An antibody Fv designed against LYR motif-containing protein 9

The starting design was an antibody Fv whose heavy and light chains sat across a helical surface and an adjoining loop of LYR motif-containing protein 9. All structures, and all judgments of whether a swap helped, hurt or preserved binding, were computed rather than measured.

Target sequence: MAPLPGAELVQRPLQLYRYLLCCCRQLPTQGIQEHYKHAVRQSFRVHADEDNPERIQQIIKRAIEDADWVMNKYRKQH

Starting design: VH: EVQLVESGGGLVQPGGSLRLSCAASGFSRRISSMHWVRQAPGKGLEWVAYISTSLGMIYYADSVKGRFTISADTSKNTAYLQMNSLRAEDTAVYYCARERRKDEDGHGGLYYWGQGTLVTVSS VL: DIQMTQSPSSLSASVGDRVTITCRASQSIYDDLAWYQQKPGKAPKLLIYSATNLQSGVPSRFSGSRSGTDFTLTISSLQPEDFATYYCQQYEDHPWTFGQGTKVEIK

In silico complex, binder last:
Amino acid sequence: MAPLPGAELVQRPLQLYRYLLCCCRQLPTQGIQEHYKHAVRQSFRVHADEDNPERIQQIIKRAIEDADWVMNKYRKQH
Amino acid sequence: EVQLVESGGGLVQPGGSLRLSCAASGFSRRISSMHWVRQAPGKGLEWVAYISTSLGMIYYADSVKGRFTISADTSKNTAYLQMNSLRAEDTAVYYCARERRKDEDGHGGLYYWGQGTLVTVSS
Amino acid sequence: DIQMTQSPSSLSASVGDRVTITCRASQSIYDDLAWYQQKPGKAPKLLIYSATNLQSGVPSRFSGSRSGTDFTLTISSLQPEDFATYYCQQYEDHPWTFGQGTKVEIK
Repeated sequence: MAPLPGAELVQRPLQLYRYLLCCCRQLPTQGIQEHYKHAVRQSFRVHADEDNPERIQQIIKRAIEDADWVMNKYRKQH
Repeated sequence: EVQLVESGGGLVQPGGSLRLSCAASGFSRRISSMHWVRQAPGKGLEWVAYISTSLGMIYYADSVKGRFTISADTSKNTAYLQMNSLRAEDTAVYYCARERRKDEDGHGGLYYWGQGTLVTVSS
Repeated sequence: DIQMTQSPSSLSASVGDRVTITCRASQSIYDDLAWYQQKPGKAPKLLIYSATNLQSGVPSRFSGSRSGTDFTLTISSLQPEDFATYYCQQYEDHPWTFGQGTKVEIK
């Protein structure tokens, strides 16, 4: 299950960045939102030179799965 | 062995243009990202611009937005800074710099630096 | 934009002294702070990354620490070759920003 609508449209890194920031905005407190925005920025910084198309797609898939896990964690709080 | 080499600096009149190049060599993989950092004579460091062609991301300092354009040609392992509408306050040594890759130990901060190229804007 | 306030702007110290340079970030930058050393006519050299991690090849007399948004570079026993200007720099968010620099002079 995708964390937000439109995950299937995410194919490129900049689209992923925007999508993940939208996911962060859905988290319940500003502190949690800022924590995960920091994680997104850090992840994109460390992948700035990834140029293998298959590896990029694996990273995108994994990031969407991780976002789904995080969003589900905080949905359980109510 | 690992090198970043800037070129293209020089003397230019206000309102003029220059194009800087940063050639990368000796890295184990192609370079998709680069930063530019400048230092006016006797002054501190100022971050100028960043590109990652693999991420499709470009950022500029407010002081240069609309006048400078960063680009990169990954096939040549070279990044560029096109500087237009130059002003006296753009006078500086321009460095290209980059972080280590994620798969290198100890990433974070700007580890690789070129020697710098001087841009002088004077009337 | 994240402002980095660095102090002092300059200092003089004797060989063997403990030297402390500070930077304060205008907002949380987590541990995304680097320290650089720059000698006249040379490019900056990375000393510390992630606030506290000593870069390989940098002498162990250099150390970094963090308390909230306050960051410190310490040189435990100043050596003659440590005459330089030191900069902090945040890399948490764009635009990346440097502190104003601290010039360390050896008496």

Residues are numbered sequentially along each chain, not by an antibody scheme, and binder residues are marked heavy or light. Heavy Ser32, Ser33, Ser52 and Ser54 hydrogen-bonded to the target loop spanning Ala48 to Asp51, while heavy Leu55 and Met57 covered a hydrophobic patch around target Phe44. Target Arg45 met heavy Glu99, light Tyr91 and light Trp96. Light Glu92 and Asp93 paired with target Arg41, and light Tyr30 lay against target His38.

The first round swapped heavy Ser52 to Asn, and the prediction was a large loss in affinity. In CDR-H2, the serine had rested against target Ala48 and hydrogen-bonded to its backbone. The variant could not be placed reliably, perhaps because the larger amide did not fit so near the loop.

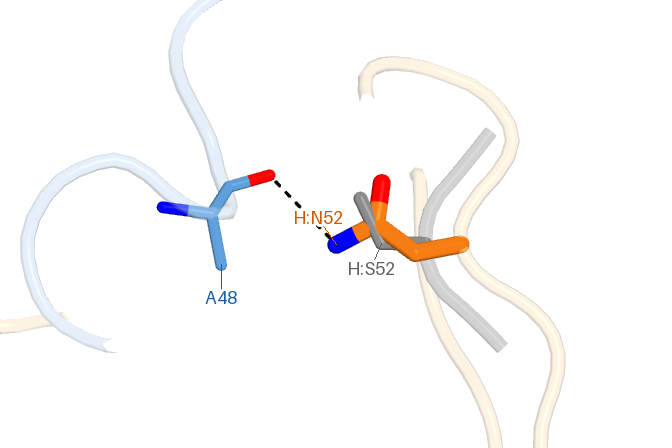
Heavy Ser52 to Asn beside target Ala48, with the old side chain gray, the new one orange and the target blue. The close-ups each come from a single predicted structure, whose polar contacts are dashed; only those that persist from model to model count as bonds in the text.

Light Trp96 to Glu, compared with the starting design, produced looser predicted binding. This CDR-L3 position traded ring packing against target Arg45 for a salt bridge, and heavy Arg101 lost its hold on target Asp49. A broad ring apparently served the target arginine better than an added charge.

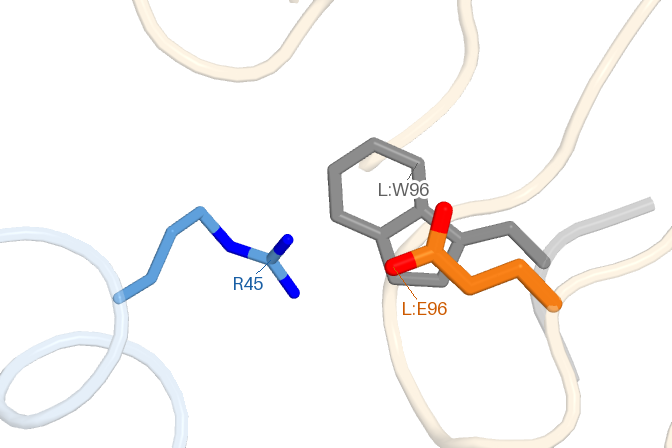
Light Trp96 to Glu beside target Arg45.

The binder carrying light Tyr91 to Gln showed a predicted gain in affinity and became the best design so far. The CDR-L3 tyrosine had only leaned on target Arg45, whereas glutamine also hydrogen-bonded to it. Target Gln42 gained hydrogen bonds from the new residue's backbone and from light Asp32 and Glu92. A slimmer, polar side chain may have let this network form.

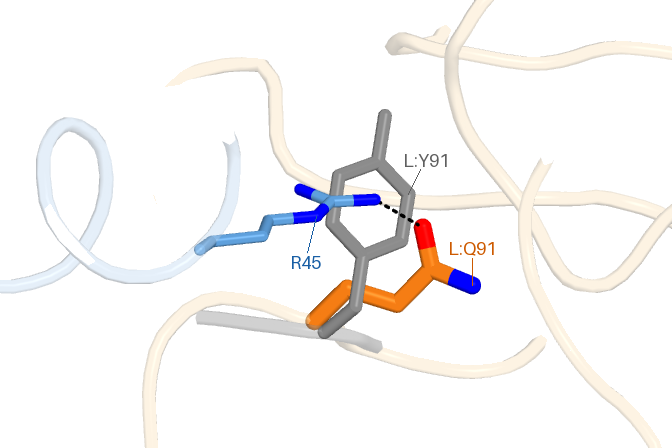
Light Tyr91 to Gln beside target Arg45.

Heavy Gly56 to Trp was computed to lower affinity sharply. The CDR-H2 glycine had only grazed target Leu14, and no dependable bound arrangement emerged for the variant. The loop may have needed glycine's backbone freedom or lacked room for an indole.

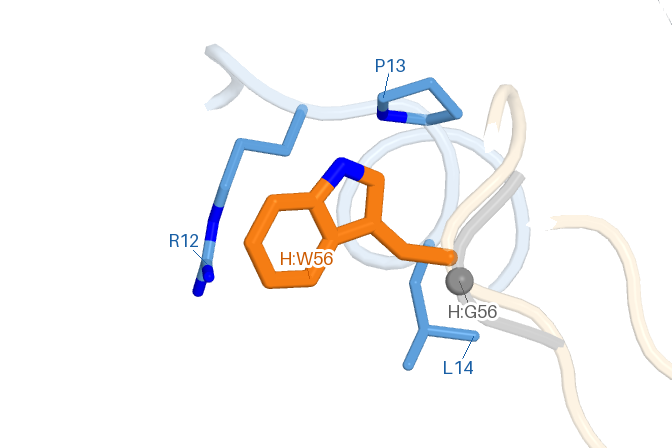
Heavy Gly56 to Trp with target Arg12, Pro13 and Leu14.

The heavy Ser54 to Met mutant was expected to bind far less tightly than the best design so far. A CDR-H2 hydrogen bond to the backbone of target Glu50 gave way to packing against target Glu50, Asp51 and Ile56, while heavy Ser32 and Ser33 lost their packing on the loop. New contacts elsewhere did not compensate, suggesting that this acidic loop preferred a small hydroxyl to hydrophobic bulk.

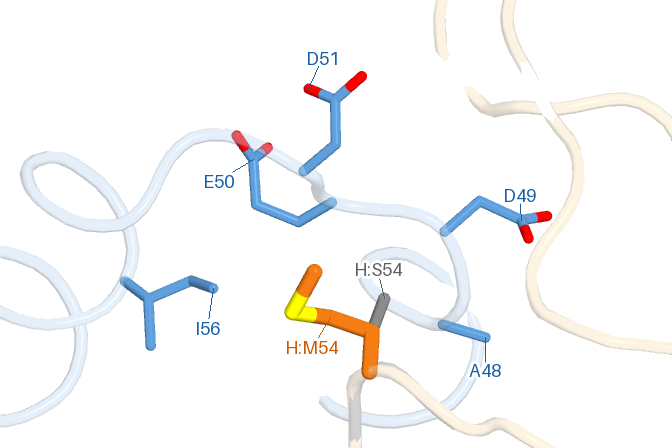
Heavy Ser54 to Met with target Ala48 through Asp51 and Ile56.

For heavy Leu55 to Thr, the prediction was a gain in affinity, and the swap was carried forward. Leucine had touched target Pro13, Phe44 and Ala48 and shared a backbone hydrogen bond with target Leu14; threonine kept only the Phe44 contact. The contacts did not explain the gain, although a shorter side chain may have let CDR-H2 settle more comfortably.

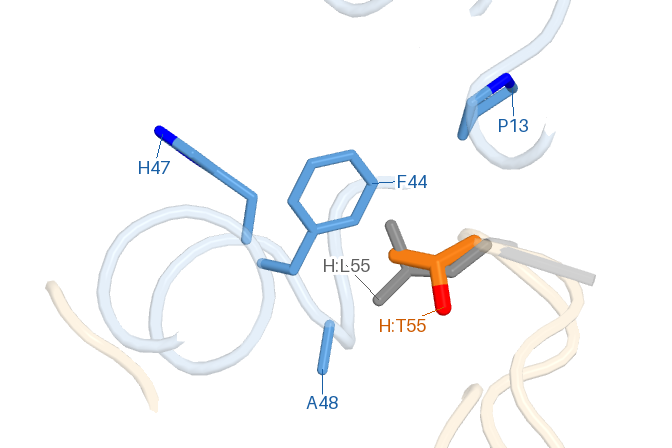
Heavy Leu55 to Thr with target Pro13, Phe44, His47 and Ala48.

Light Tyr30 to Phe produced predicted binding about equivalent to that of the best design so far, and was not kept. Either ring lay against target His38, so the hydroxyl at this CDR-L1 position seemed dispensable.

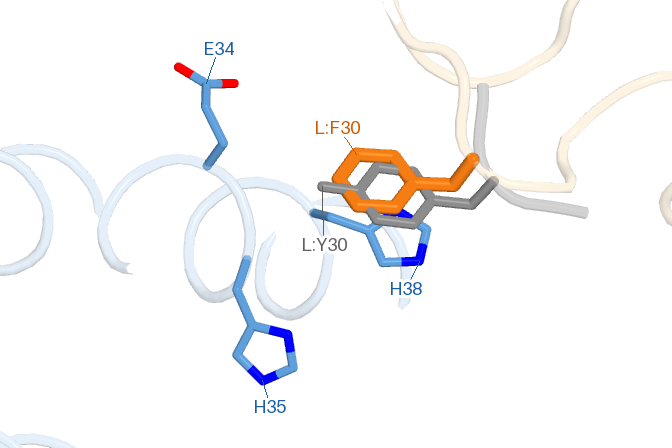
Light Tyr30 to Phe with target Glu34, His35 and His38.

The binder carrying both heavy Thr55 to Pro and light Tyr30 to Glu showed a large predicted loss of affinity. The old residues had contacted target Phe44 and His38, respectively, but the variant's position on the target was uncertain. Proline could have distorted CDR-H2, and glutamate removed an aromatic face; this round could not separate their effects.

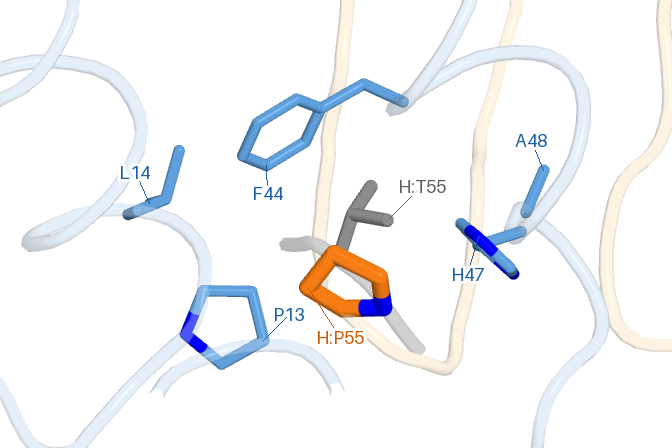
Heavy Thr55 to Pro, with the variant laid onto the earlier design's pose, near target Pro13, Leu14, Phe44, His47 and Ala48.

Light Trp96 to Tyr was modelled as affinity-lowering. Tryptophan had packed against target Arg45, which the smaller ring scarcely reached. Together with the glutamate result, this suggested that the breadth of the indole mattered.

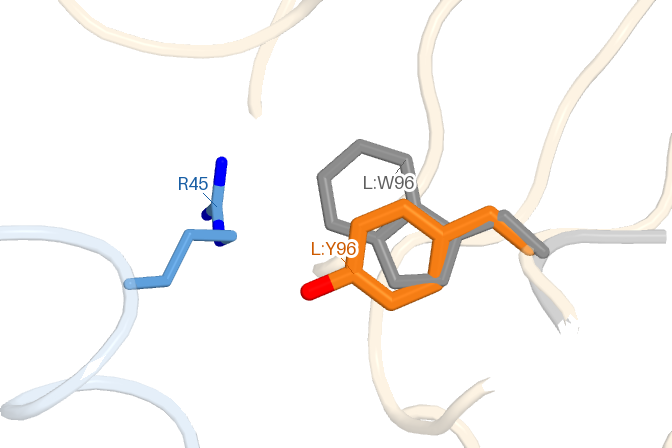
Light Trp96 to Tyr beside target Arg45.

The heavy Tyr50 to Asp mutant was expected to bind about as well as the best design so far, which stayed unchanged. This CDR-H2 tyrosine had only brushed target Ala48, and aspartate made no lasting contact, so there seemed little direct interaction to lose.

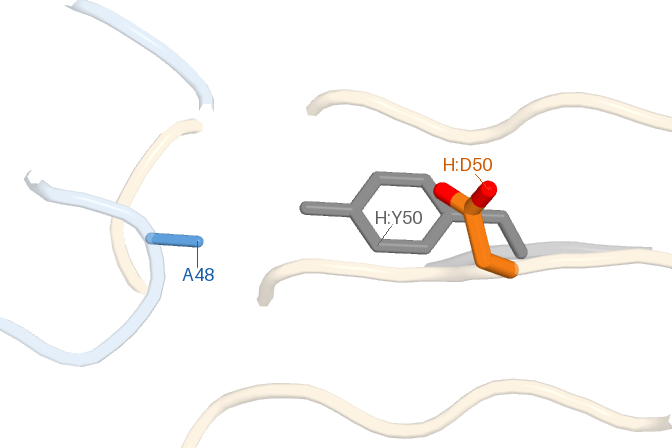
Heavy Tyr50 to Asp near target Ala48.

The prediction for light Tyr30 to Asn was a loss in affinity. Asparagine still touched target His38 and even added a hydrogen bond to it, while heavy Arg101 lost its packing on target Asp49. Since phenylalanine had been tolerated, an aromatic face probably suited the histidine better than a small polar group.

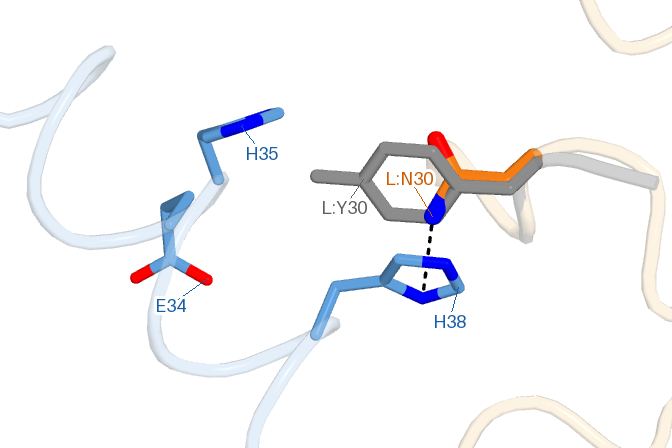
Light Tyr30 to Asn with target Glu34, His35 and His38.

Heavy Met57 to Val produced looser predicted binding than the best design so far. Both CDR-H2 side chains contacted target Tyr17, and heavy Tyr59 gained a hydrogen bond to it, so the contacts gave no clear cause. Flexible methionine may have followed the hydrophobic surface better than short, branched valine.

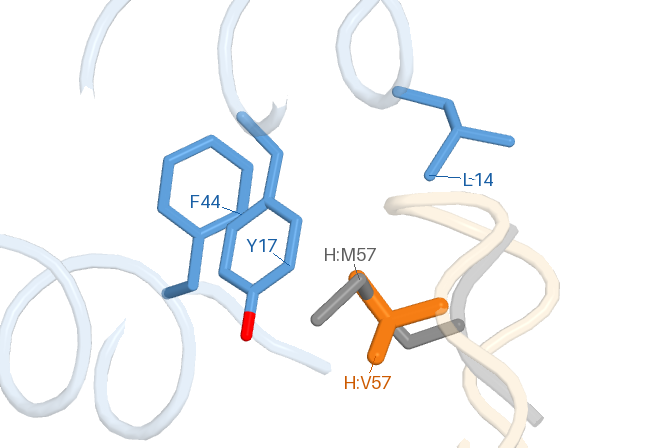
Heavy Met57 to Val with target Leu14, Tyr17 and Phe44.

The binder carrying heavy Arg30 to Phe showed no real change in predicted affinity, and arginine was retained. Its salt bridge from CDR-H1 to target Asp51 gave way to a glancing contact. That charge pair apparently contributed little, as is common when water competes for both partners.

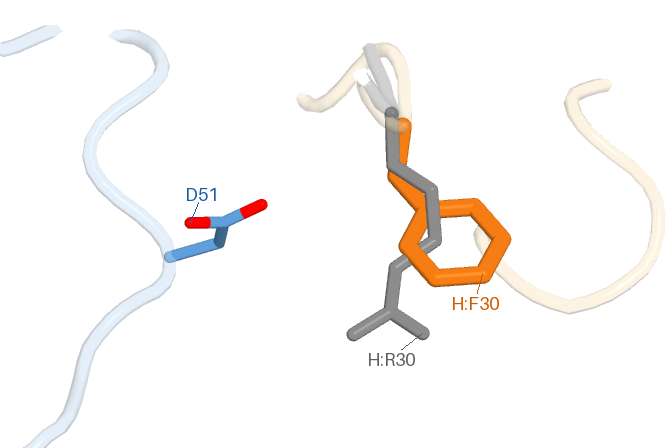
Heavy Arg30 to Phe beside target Asp51.

Heavy Arg101 to Lys was computed to roughly preserve affinity and was not adopted. The CDR-H3 arginine had lain against target Asp49 and hydrogen-bonded to its backbone. Lysine only skimmed target Val46 and Asp49, and heavy Lys102 lost its packing on Val46, suggesting that these contacts were not essential.

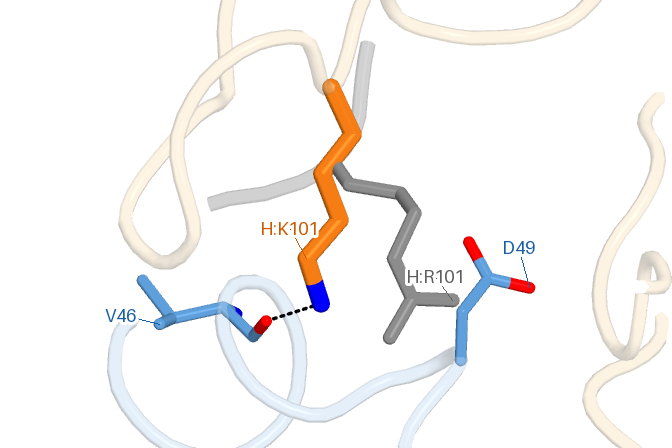
Heavy Arg101 to Lys with target Val46 and Asp49.

The heavy Ser33 to Ala mutant was expected to bind much as the best design so far did, and serine stayed. Alanine lost the side-chain hydrogen bond to target Asp49 but kept the backbone one, along with packing on target Ala48. This CDR-H1 position seemed to depend little on its hydroxyl.

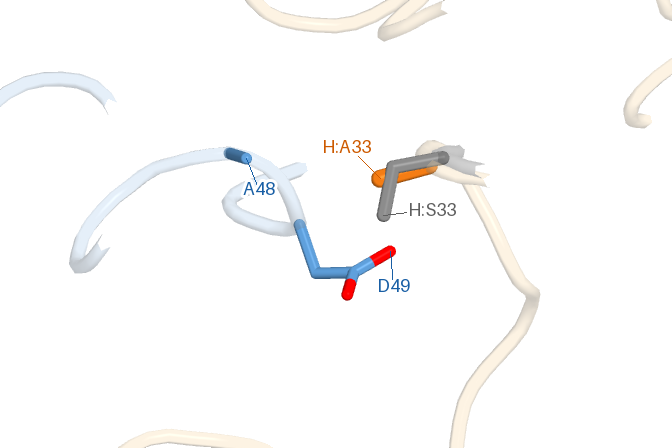
Heavy Ser33 to Ala with target Ala48 and Asp49.

For light Gln91 to Trp, the prediction was a loss in affinity. Packing replaced glutamine's hydrogen bonds to target Arg45, and light Asp32 lost its salt bridge to that arginine. New backbone hydrogen bonds to target Gln42 did not make up the difference. Like the original tyrosine, a bulky ring appeared to fit this polar site less well.

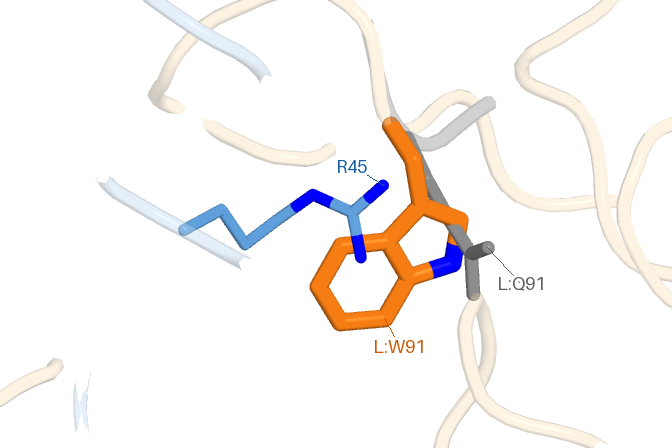
Light Gln91 to Trp beside target Arg45.

Heavy Ser32 to Leu together with heavy Arg98 to His produced tighter predicted binding, and both swaps were carried forward. In CDR-H1, leucine kept serine's backbone hydrogen bond and packing with target Asp49 and also reached target Asp51. In CDR-H3, histidine gave up arginine's salt bridge and hardly met target Asp49. Wider packing may have outweighed the lost charge pair, but neither swap was tested alone.

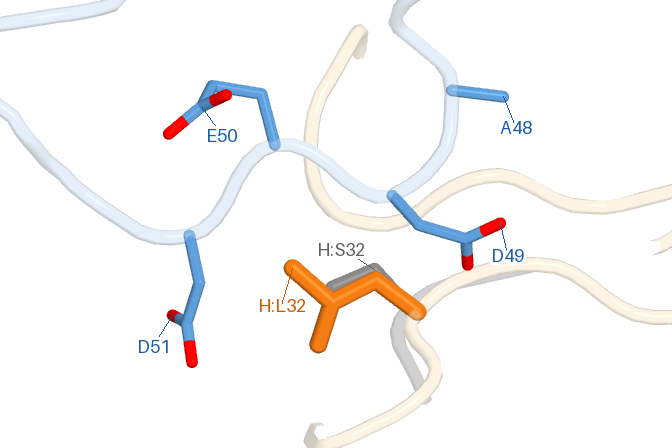
Heavy Ser32 to Leu with target Ala48, Asp49, Glu50 and Asp51.

Heavy Tyr50 to Leu was modelled as strongly affinity-lowering. Tyrosine had made only marginal contact with target Ala48, and leucine made none that persisted. The contacts did not explain the loss, particularly as aspartate had been tolerated here in an earlier design.

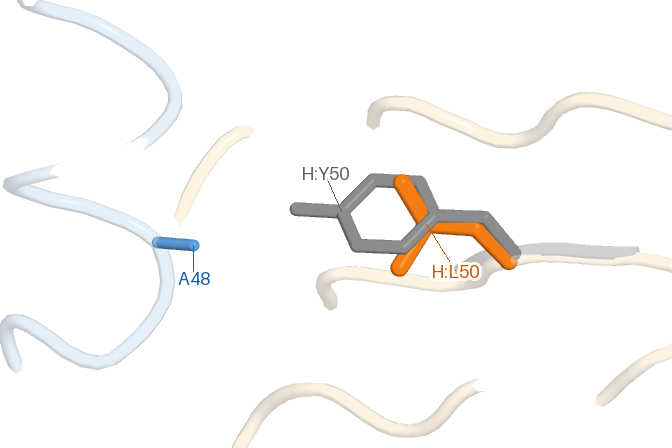
Heavy Tyr50 to Leu near target Ala48.

The best design overall carried light Tyr91 to Gln and heavy Leu55 to Thr, Ser32 to Leu and Arg98 to His. It was predicted to bind far better than the starting design, and its interface was modelled with confidence.

Final design: VH: EVQLVESGGGLVQPGGSLRLSCAASGFSRRILSMHWVRQAPGKGLEWVAYISTSTGMIYYADSVKGRFTISADTSKNTAYLQMNSLRAEDTAVYYCAHERRKDEDGHGGLYYWGQGTLVTVSS VL: DIQMTQSPSSLSASVGDRVTITCRASQSIYDDLAWYQQKPGKAPKLLIYSATNLQSGVPSRFSGSRSGTDFTLTISSLQPEDFATYYCQQQEDHPWTFGQGTKVEIK

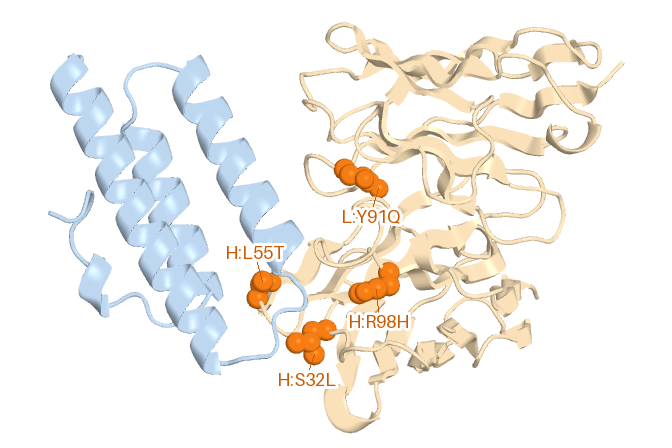
The final complex, with the target pale blue, the binder pale orange and the side chains that differ from the start as orange spheres.

The predictions favored a binder that surrounded target Arg45 with mixed chemistry: acids at heavy 99 and light 32, a hydrogen-bonding glutamine at light 91 and a broad tryptophan at light 96. They also favored an aromatic ring at light 30 against target His38. The acids at light 92 and 93 paired with target Arg41 in the final model, although none of these acidic positions was varied.

At the target loop and the neighboring hydrophobic patch, the predictions favored small hydrogen-bonding serines at heavy 52 and 54, threonine at heavy 55, glycine at heavy 56 and methionine at heavy 57, with heavy Leu32 and His98 taken as a pair. Heavy 30, 33 and 101 each tolerated the swap tried. The changes to avoid were added bulk at heavy 52, 54 or 56, large rings at light 91, smaller side chains at light 96 or heavy 57, loss of the ring at light 30, and leucine at heavy 50. An added hydrogen bond or salt bridge did not by itself ensure better predicted binding.